Biochemist: A phenylalanine sits in a loop just beyond a helix, in the middle of the site on our target, a PqqD family protein from Sphingomonadaceae.

The target reads: MAGSQAIGCTMPLTLGSPVEGASRPSFHASLDGQAAIVELDSGAVFRLAKQATPGEIAEVLQSKREEIEDAATRLAGDGFITHRDGGVEILITALDL

The starting binder, an antibody Fv, reads: VH: QVQLQESGPGLVKPSETLSLTCTVSGFSLTDYAGHWVRQAPGKGLEWLGVIMYRKRQPYNTPFTSRLTISVDTSKNQFSLKLSSVTAADTAVYYCARFSPSEDHHWGQGTLVTVSS VL: EIVLTQSPDFQSVTPKEKVTITCRASQSIFTYLHWYQQKPDQSPKLLIKHASSLQSGIPSRFSGSGSGTDFTLTINSLEAEDAATYYCQQLSNGQATFGQGTKLEIK

In silico complex, binder last:
Amino acid sequence: MAGSQAIGCTMPLTLGSPVEGASRPSFHASLDGQAAIVELDSGAVFRLAKQATPGEIAEVLQSKREEIEDAATRLAGDGFITHRDGGVEILITALDL
Amino acid sequence: QVQLQESGPGLVKPSETLSLTCTVSGFSLTDYAGHWVRQAPGKGLEWLGVIMYRKRQPYNTPFTSRLTISVDTSKNQFSLKLSSVTAADTAVYYCARFSPSEDHHWGQGTLVTVSS
Amino acid sequence: EIVLTQSPDFQSVTPKEKVTITCRASQSIFTYLHWYQQKPDQSPKLLIKHASSLQSGIPSRFSGSGSGTDFTLTINSLEAEDAATYYCQQLSNGQATFGQGTKLEIK
């Protein structure tokens, strides 16, 4: 180490697998070592998958993981996180894309 | 060398609009949210609201009807307007950048007095 | 909405003694709790970020601990220049919340 690690951490976010059975399209994630959920509202789903049929939405969102991870990372870095039982939640809206 | 600097009138008459501008340097308002916080004399810190360029701008609930925060990214400025002021709005007003991942920065603050 | 409650509101302290200030969050915020020092007529100054990360230039007599709902700021040997008001702060949903403050005076 270059001698100083005391200054705050980055807020690293790693997107994981889709959440099964969620009412909104969601992904498991890790934020700063803490369990997190990244959710997309209907506007965000429309922006990312507007050409998909309902049955294709999950597959299209999987192809957009990098965009979802980037948006979630920016939101976390600005403190747009919600504390919930068992971890944190990050909600991506159309405005975040 | 991140810097934030408040500017605006120090005296505002009751019922009029308080208007302040924060000029920032060392970072871009397209990348970071800007916050407004105030402190009445002898009182604690009171968060007013935040703006993120082309994104959400939640305000503290008591201020939702009177407060507008706006941003001009070409000037690297964000602004506060608080309408219908009373003596209770007399305070030092700070602009700030808060970040869980990076350092926090405050302006030096500007006193706004609401008086006839 | 997350409420931060500090204790005590006021404390008068002899130099070189240990001081403990607590902050309780109304719900778990993990370690996303920050501590500020404010002297009269000055902007707040960040002391500790993420519950325990001491900021550059802050004396090592300051330390922070806690996670979840209960957080502590400790000054291990109070100096005269530490007389100030201390605030805890959290960030969530783009909003900042501050505790009501703890004023420290020197006896």

Structural biologist: That is Phe80. All structures and outcomes here are predictions, with no binding measured. Binder residues carry HC or LC for heavy or light chain, and unlabelled ones are the target's. Numbering runs sequentially along each chain. Each variant is compared with the template, the best design so far.

Biochemist: Can arginine in place of both LC Gln90 and LC Ser92 be regarded as beneficial?

Structural biologist: No, it is predicted to be highly detrimental. Both originals brush His83, and the serine also grazes Gly79 and Ile81. The variant has no reliable placement, perhaps because long, charged side chains crowd this loop.

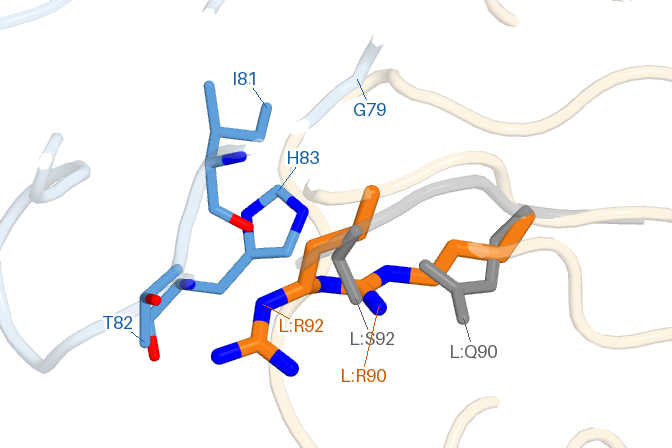
Arginines in place of LC Gln90 and LC Ser92, overlaid on the template's pose near target Gly79, Ile81 and His83, with old side chains gray, new ones orange and the target blue. These views use one predicted model apiece and draw its polar contacts as dashes; the text goes by what most predictions agree on, which may be fewer bonds.

Biochemist: How does aspartate in place of HC Ser101 alter the interaction?

Structural biologist: The modelled interaction is greatly diminished. This CDR-H3 serine rests against Thr10 and Met11, and with aspartate no convincing complex forms. A carboxylate may be costly to shield from water there.

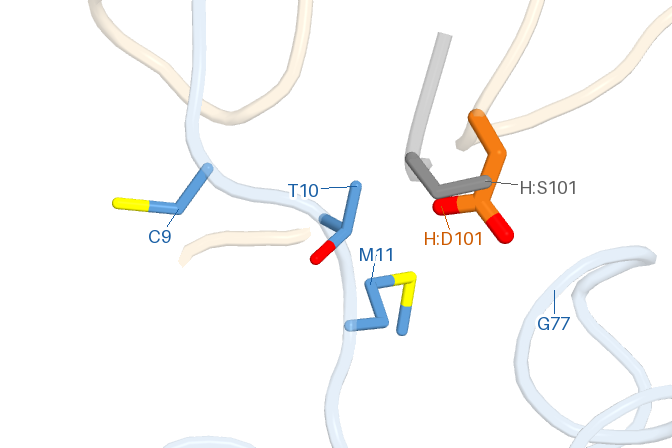
Aspartate in place of HC Ser101, beside target Thr10 and Met11.

Biochemist: How do arginine in place of HC Ala33, threonine in place of LC Gln27 and tyrosine in place of LC Ser92 look for binding?

Structural biologist: Very poor; predicted binding deteriorates sharply. The glutamine hydrogen-bonds to the His83 backbone, while the alanine and serine only skim the target. Losing that bond or adding bulk could be responsible, but the variant's placement is too uncertain to tell.

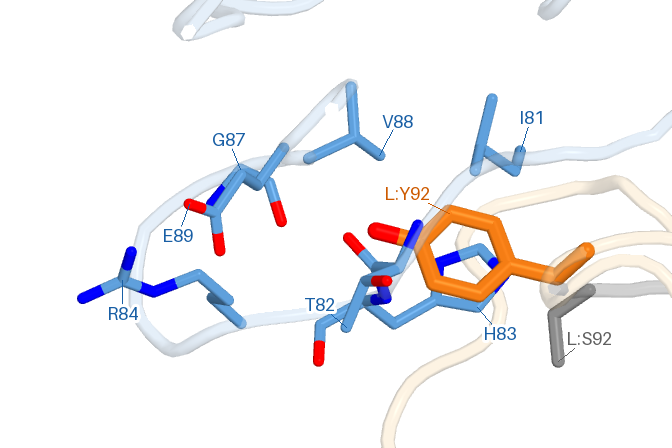
Tyrosine in place of LC Ser92, overlaid on the template's pose near target Ile81, Thr82 and His83.

Biochemist: Is asparagine in place of LC Tyr32 harmful or helpful?

Structural biologist: Very harmful, the prediction suggests. The CDR-L1 tyrosine lies against Met11, Ile81 and His83. Asparagine probably cannot cover the same surface, and the binder finds no settled position.

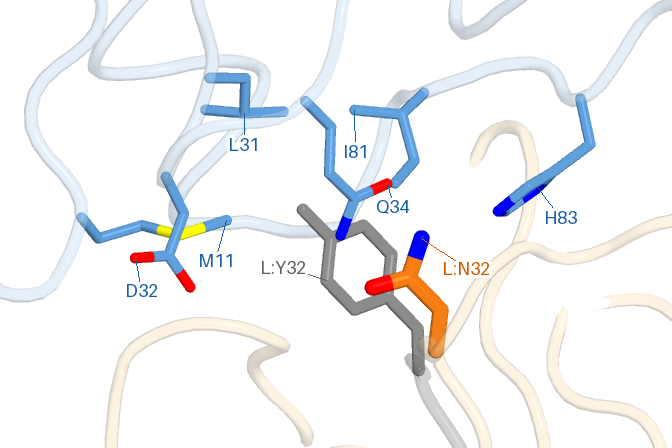
Asparagine in place of LC Tyr32, near target Met11, Ile81 and His83.

Biochemist: Does asparagine in place of LC Ile29 benefit engagement of the target?

Structural biologist: No, it is computed to be strongly detrimental, leaving no dependable complex. Isoleucine presses on His83. A polar replacement may give up that contact and unsettle CDR-L1 too.

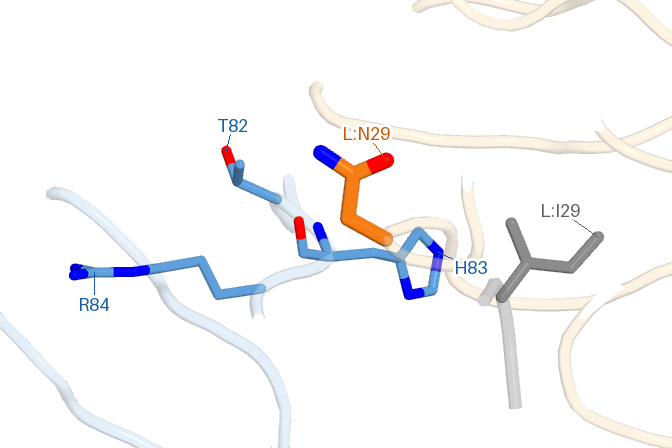
Asparagine in place of LC Ile29, overlaid on the template's pose near target His83.

Biochemist: What do valine in place of LC Gln55 and isoleucine in place of LC Gly94 do to the interaction?

Structural biologist: They are expected to diminish it severely. The glutamine has no lasting target contact, whereas the CDR-L3 glycine bonds backbone to backbone with Gly79. The variant cannot be placed reliably. I suspect the branched isoleucine hinders that close approach, though the swaps are not separated here.

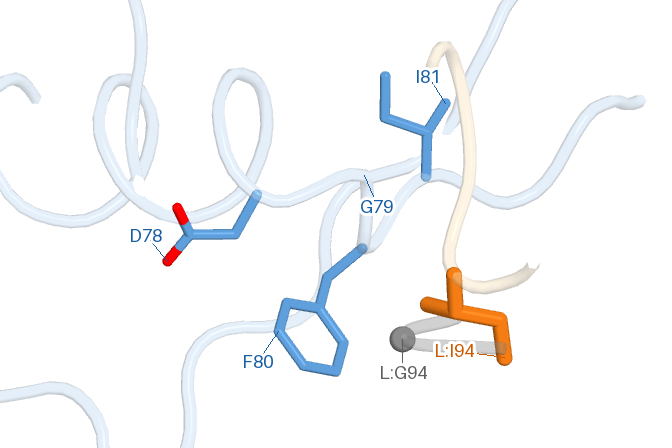
Isoleucine in place of LC Gly94, beside target Gly79 and Phe80.

Biochemist: How does binding look with glutamine in place of HC Arg56 and proline in place of LC Ile29?

Structural biologist: Poor; predicted binding deteriorates, and the arrangement becomes uncertain. The arginine lies on Phe80, hydrogen-bonds to the Leu91 backbone and forms a salt bridge with Asp96. Glutamine lacks the charge for that bridge, while proline may distort the loop touching His83. Either could account for the loss.

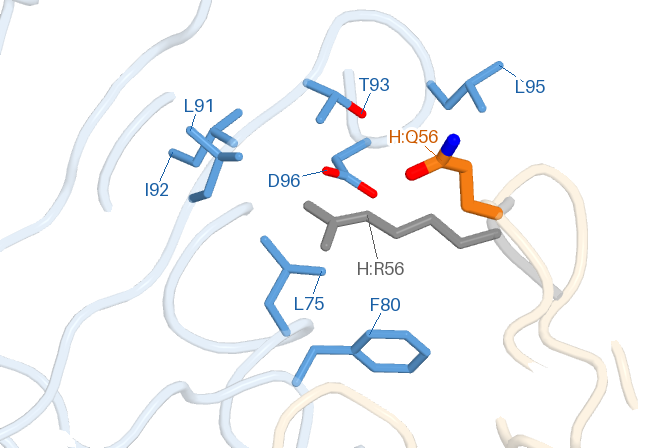
Glutamine in place of HC Arg56, overlaid on the template's pose near target Phe80, Leu91 and Asp96.

Biochemist: Are isoleucine in place of HC Arg56, glutamate in place of LC Asn93 and valine in place of LC Gly94 harmful or helpful?

Structural biologist: Very harmful, apparently, with no credible complex predicted. Isoleucine cannot supply the arginine's salt bridge. The asparagine hydrogen-bonds to Thr82 and pairs its backbone with Gly79 and Ile81, next to the glycine's bond to Gly79. Both chains may therefore lose their hold at once.

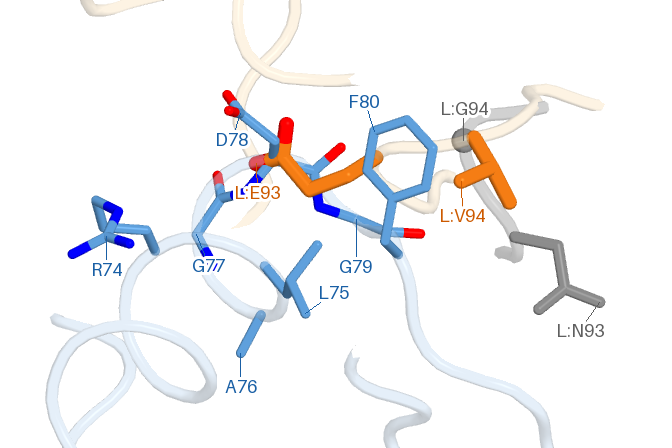
Glutamate in place of LC Asn93 and valine in place of LC Gly94, overlaid on the template's pose near target Asp78, Gly79 and Phe80.

Biochemist: Can tyrosine in place of HC Lys55, with histidine in place of LC Ile29, be considered beneficial?

Structural biologist: No, the pair is predicted to be very detrimental, with no trustworthy placement. The lysine touches Asp96 but sits near the similarly charged Arg74. Any relief from that repulsion seems outweighed, whether by tyrosine fitting badly or by losing the isoleucine against His83.

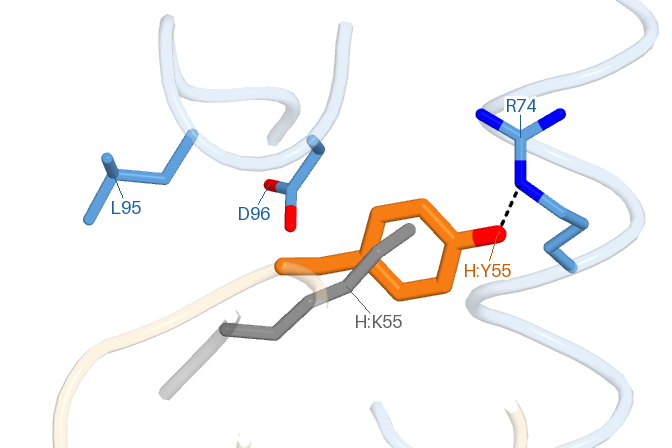
Tyrosine in place of HC Lys55, near target Arg74, Leu95 and Asp96.

Biochemist: Tell me how asparagine in place of HC Arg54, aspartate in place of HC Glu102 and serine in place of LC Phe30 alter the interaction.

Structural biologist: The modelled interaction is enhanced, and all three swaps enter the template. Where phenylalanine leaned on Gln34, serine hydrogen-bonds to it, as LC Thr31 now does. HC position 54 still grazes Leu95, and HC position 102 still has no steady partner. Some packing on Thr10 and Met11 is lost. A hydroxyl plausibly suits the Gln34 amide, but no swap can take sole credit.

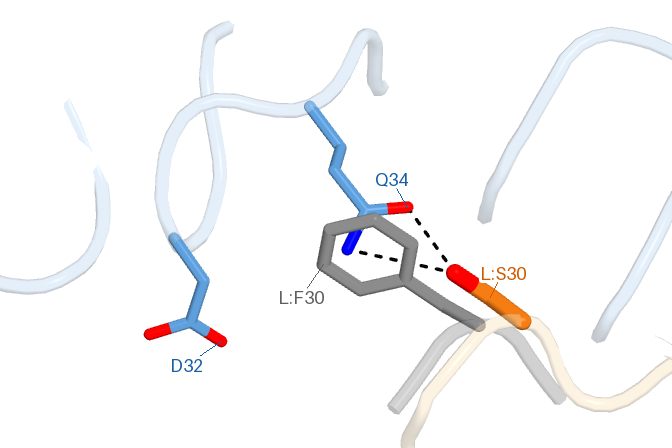
Serine in place of LC Phe30, near target Asp32 and Gln34.

Biochemist: How does valine in place of LC Gly94 look on its own?

Structural biologist: Very poor; computed binding falls steeply, and no clear complex emerges. This isolates the glycine. Its backbone bond to Gly79 probably needs either the room or the backbone angles that glycine allows, which also fits the earlier isoleucine variant.

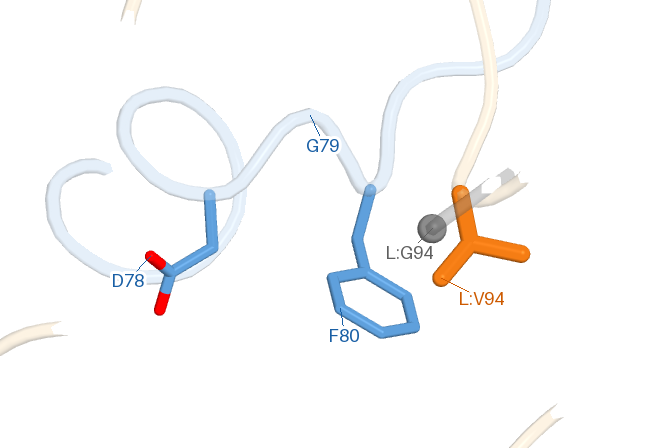
Valine in place of LC Gly94, overlaid on the template's pose near target Asp78, Gly79 and Phe80.

Biochemist: Is leucine in place of HC Pro100 harmful or helpful?

Structural biologist: Very helpful, by prediction, so it joins the template. Proline touches Gly77 and Gly79. Leucine keeps those contacts, reaches the hydrophobic Met11 and Ile81, and bonds backbone to backbone with Gly77. Proline has no amide hydrogen to donate, so the gain may come from the backbone as well as the side chain. Meanwhile LC Tyr32 regains Met11 but loses a hydrogen bond to Asp32, and LC Thr31 loses its bond to Gln34.

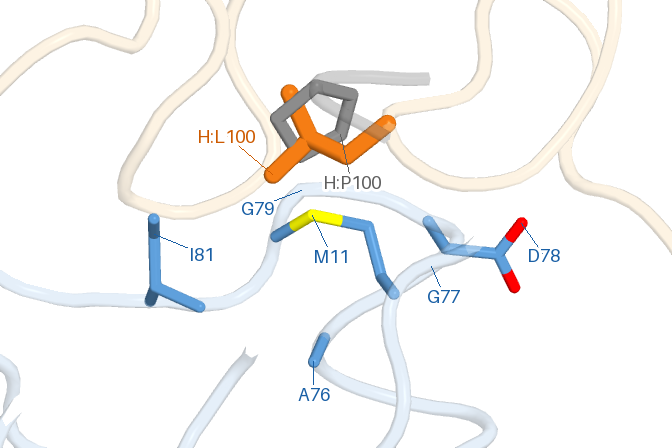
Leucine in place of HC Pro100, among target Met11, Gly77, Gly79 and Ile81.

Biochemist: Are arginine in place of LC Tyr32 and glycine in place of LC Ser92 beneficial?

Structural biologist: No, they are expected to be highly detrimental. Arginine keeps Ile81 and hydrogen-bonds to Gln34 and the Leu31 backbone, but gives up the ring's packing on Met11 and His83. Glycine skims the same residues as serine. HC Leu100 also loses Ile81, and LC Ser30 its bond to Gln34. Given the earlier asparagine result, I infer that polar contacts substitute poorly for this ring.

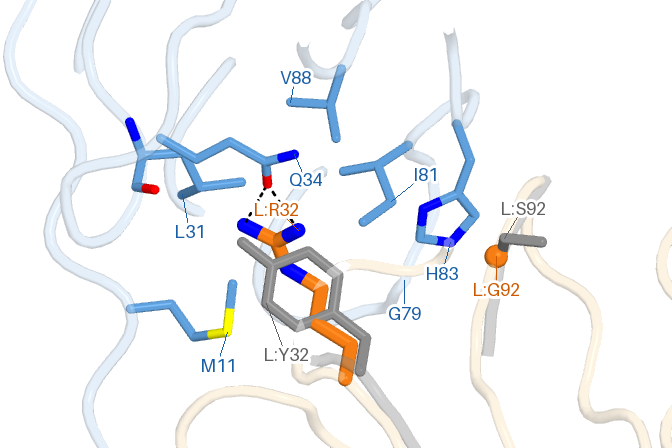
Arginine in place of LC Tyr32 and glycine in place of LC Ser92, near target Leu31, Gln34, Ile81 and His83.

Biochemist: How do glutamine in place of HC Ala33, isoleucine in place of HC Pro58 and tyrosine in place of HC Asp102 change the interaction?

Structural biologist: They leave the predicted interaction essentially unaltered, so the template stays. Glutamine brushes Asp78 as alanine does, and isoleucine takes over proline's contact with Phe80. Tyrosine settles against Cys9, which aspartate hardly reaches, and HC Leu100 gains a backbone hydrogen bond to Thr10. The contacts do not explain why these additions bring no benefit.

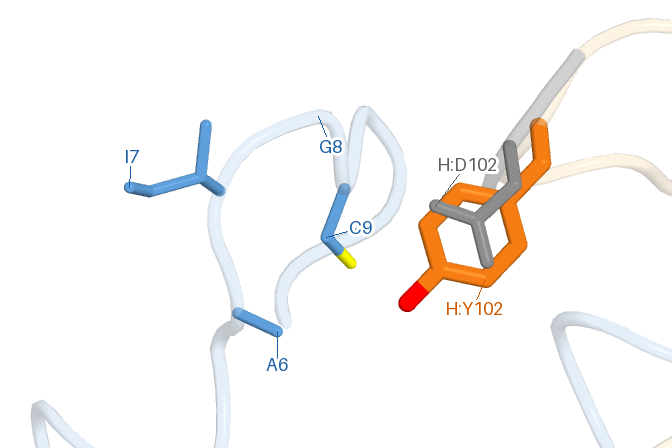
Tyrosine in place of HC Asp102, near target Gly8 and Cys9.

Biochemist: How do asparagine in place of HC Leu100 and tyrosine in place of HC Ser101 look for binding?

Structural biologist: Promising: predicted binding improves, and both swaps are kept. Asparagine gives up leucine's packing but retains the backbone bond to Gly77 and adds a hydrogen bond to the Ala76 backbone. Where serine made only glancing contacts, tyrosine lies against Pro12, Asp32, Ala76 and Gly77 and hydrogen-bonds to Asp32.

The binder also shifts. LC Tyr32 now touches and bonds to Asp32, and LC Leu91 meets Asp78. In exchange, HC Ser99 loses its bond to Gly77, LC Ile29 leaves His83, and LC Tyr32 leaves Met11. The new contacts around Asp32 may outweigh those losses, but the result belongs to the pair.

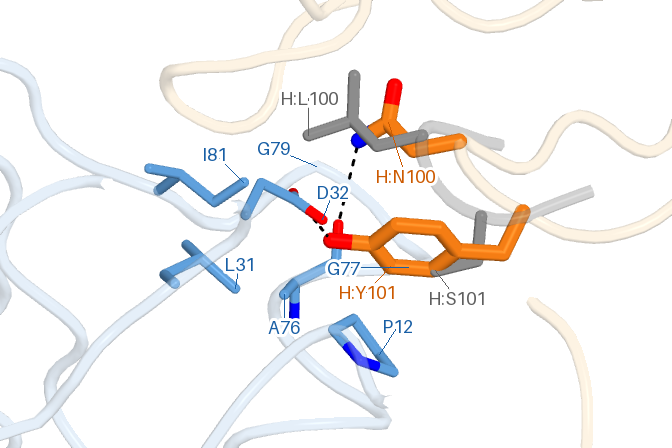
Asparagine in place of HC Leu100 and tyrosine in place of HC Ser101, near target Pro12, Asp32, Ala76 and Gly77.

Biochemist: Which design is best overall?

Structural biologist: That last variant, predicted to be far better than the start. It carries HC Asn54, HC Asn100, HC Tyr101, HC Asp102 and LC Ser30.

Its sequence is: VH: QVQLQESGPGLVKPSETLSLTCTVSGFSLTDYAGHWVRQAPGKGLEWLGVIMYNKRQPYNTPFTSRLTISVDTSKNQFSLKLSSVTAADTAVYYCARFSNYDDHHWGQGTLVTVSS VL: EIVLTQSPDFQSVTPKEKVTITCRASQSISTYLHWYQQKPDQSPKLLIKHASSLQSGIPSRFSGSGSGTDFTLTINSLEAEDAATYYCQQLSNGQATFGQGTKLEIK

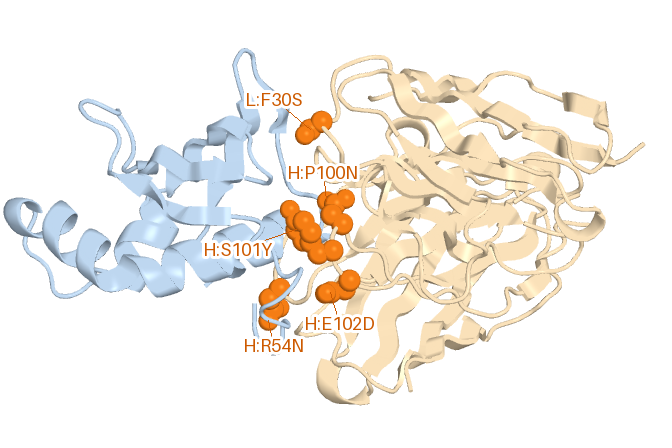
The whole final complex, with the target pale blue, the binder pale orange and side chains that differ from the start as orange spheres.

Biochemist: So what does this target want from a binder?

Structural biologist: The predictions favor backbone pairing along Gly77 to Ile81, supplied by LC Asn93, LC Gly94 and a residue at HC position 100 with a free backbone amide, such as leucine or asparagine. They favor covering Phe80 with HC Met52, HC Pro58 and HC Arg56, whose positive charge also meets Asp96. LC Tyr32 provides a ring against Ile81 and His83. Around Asp32 and Gln34, hydroxyl-bearing side chains such as HC Tyr101 and LC Ser30 appear suitable, though each arrives with other swaps.

They disfavor branched residues in place of LC Gly94, aspartate at HC position 101, and asparagine in place of LC Ile29 or LC Tyr32. Replacing HC Arg56 or enlarging LC Ser92 also looks risky, although that evidence comes only from combined swaps.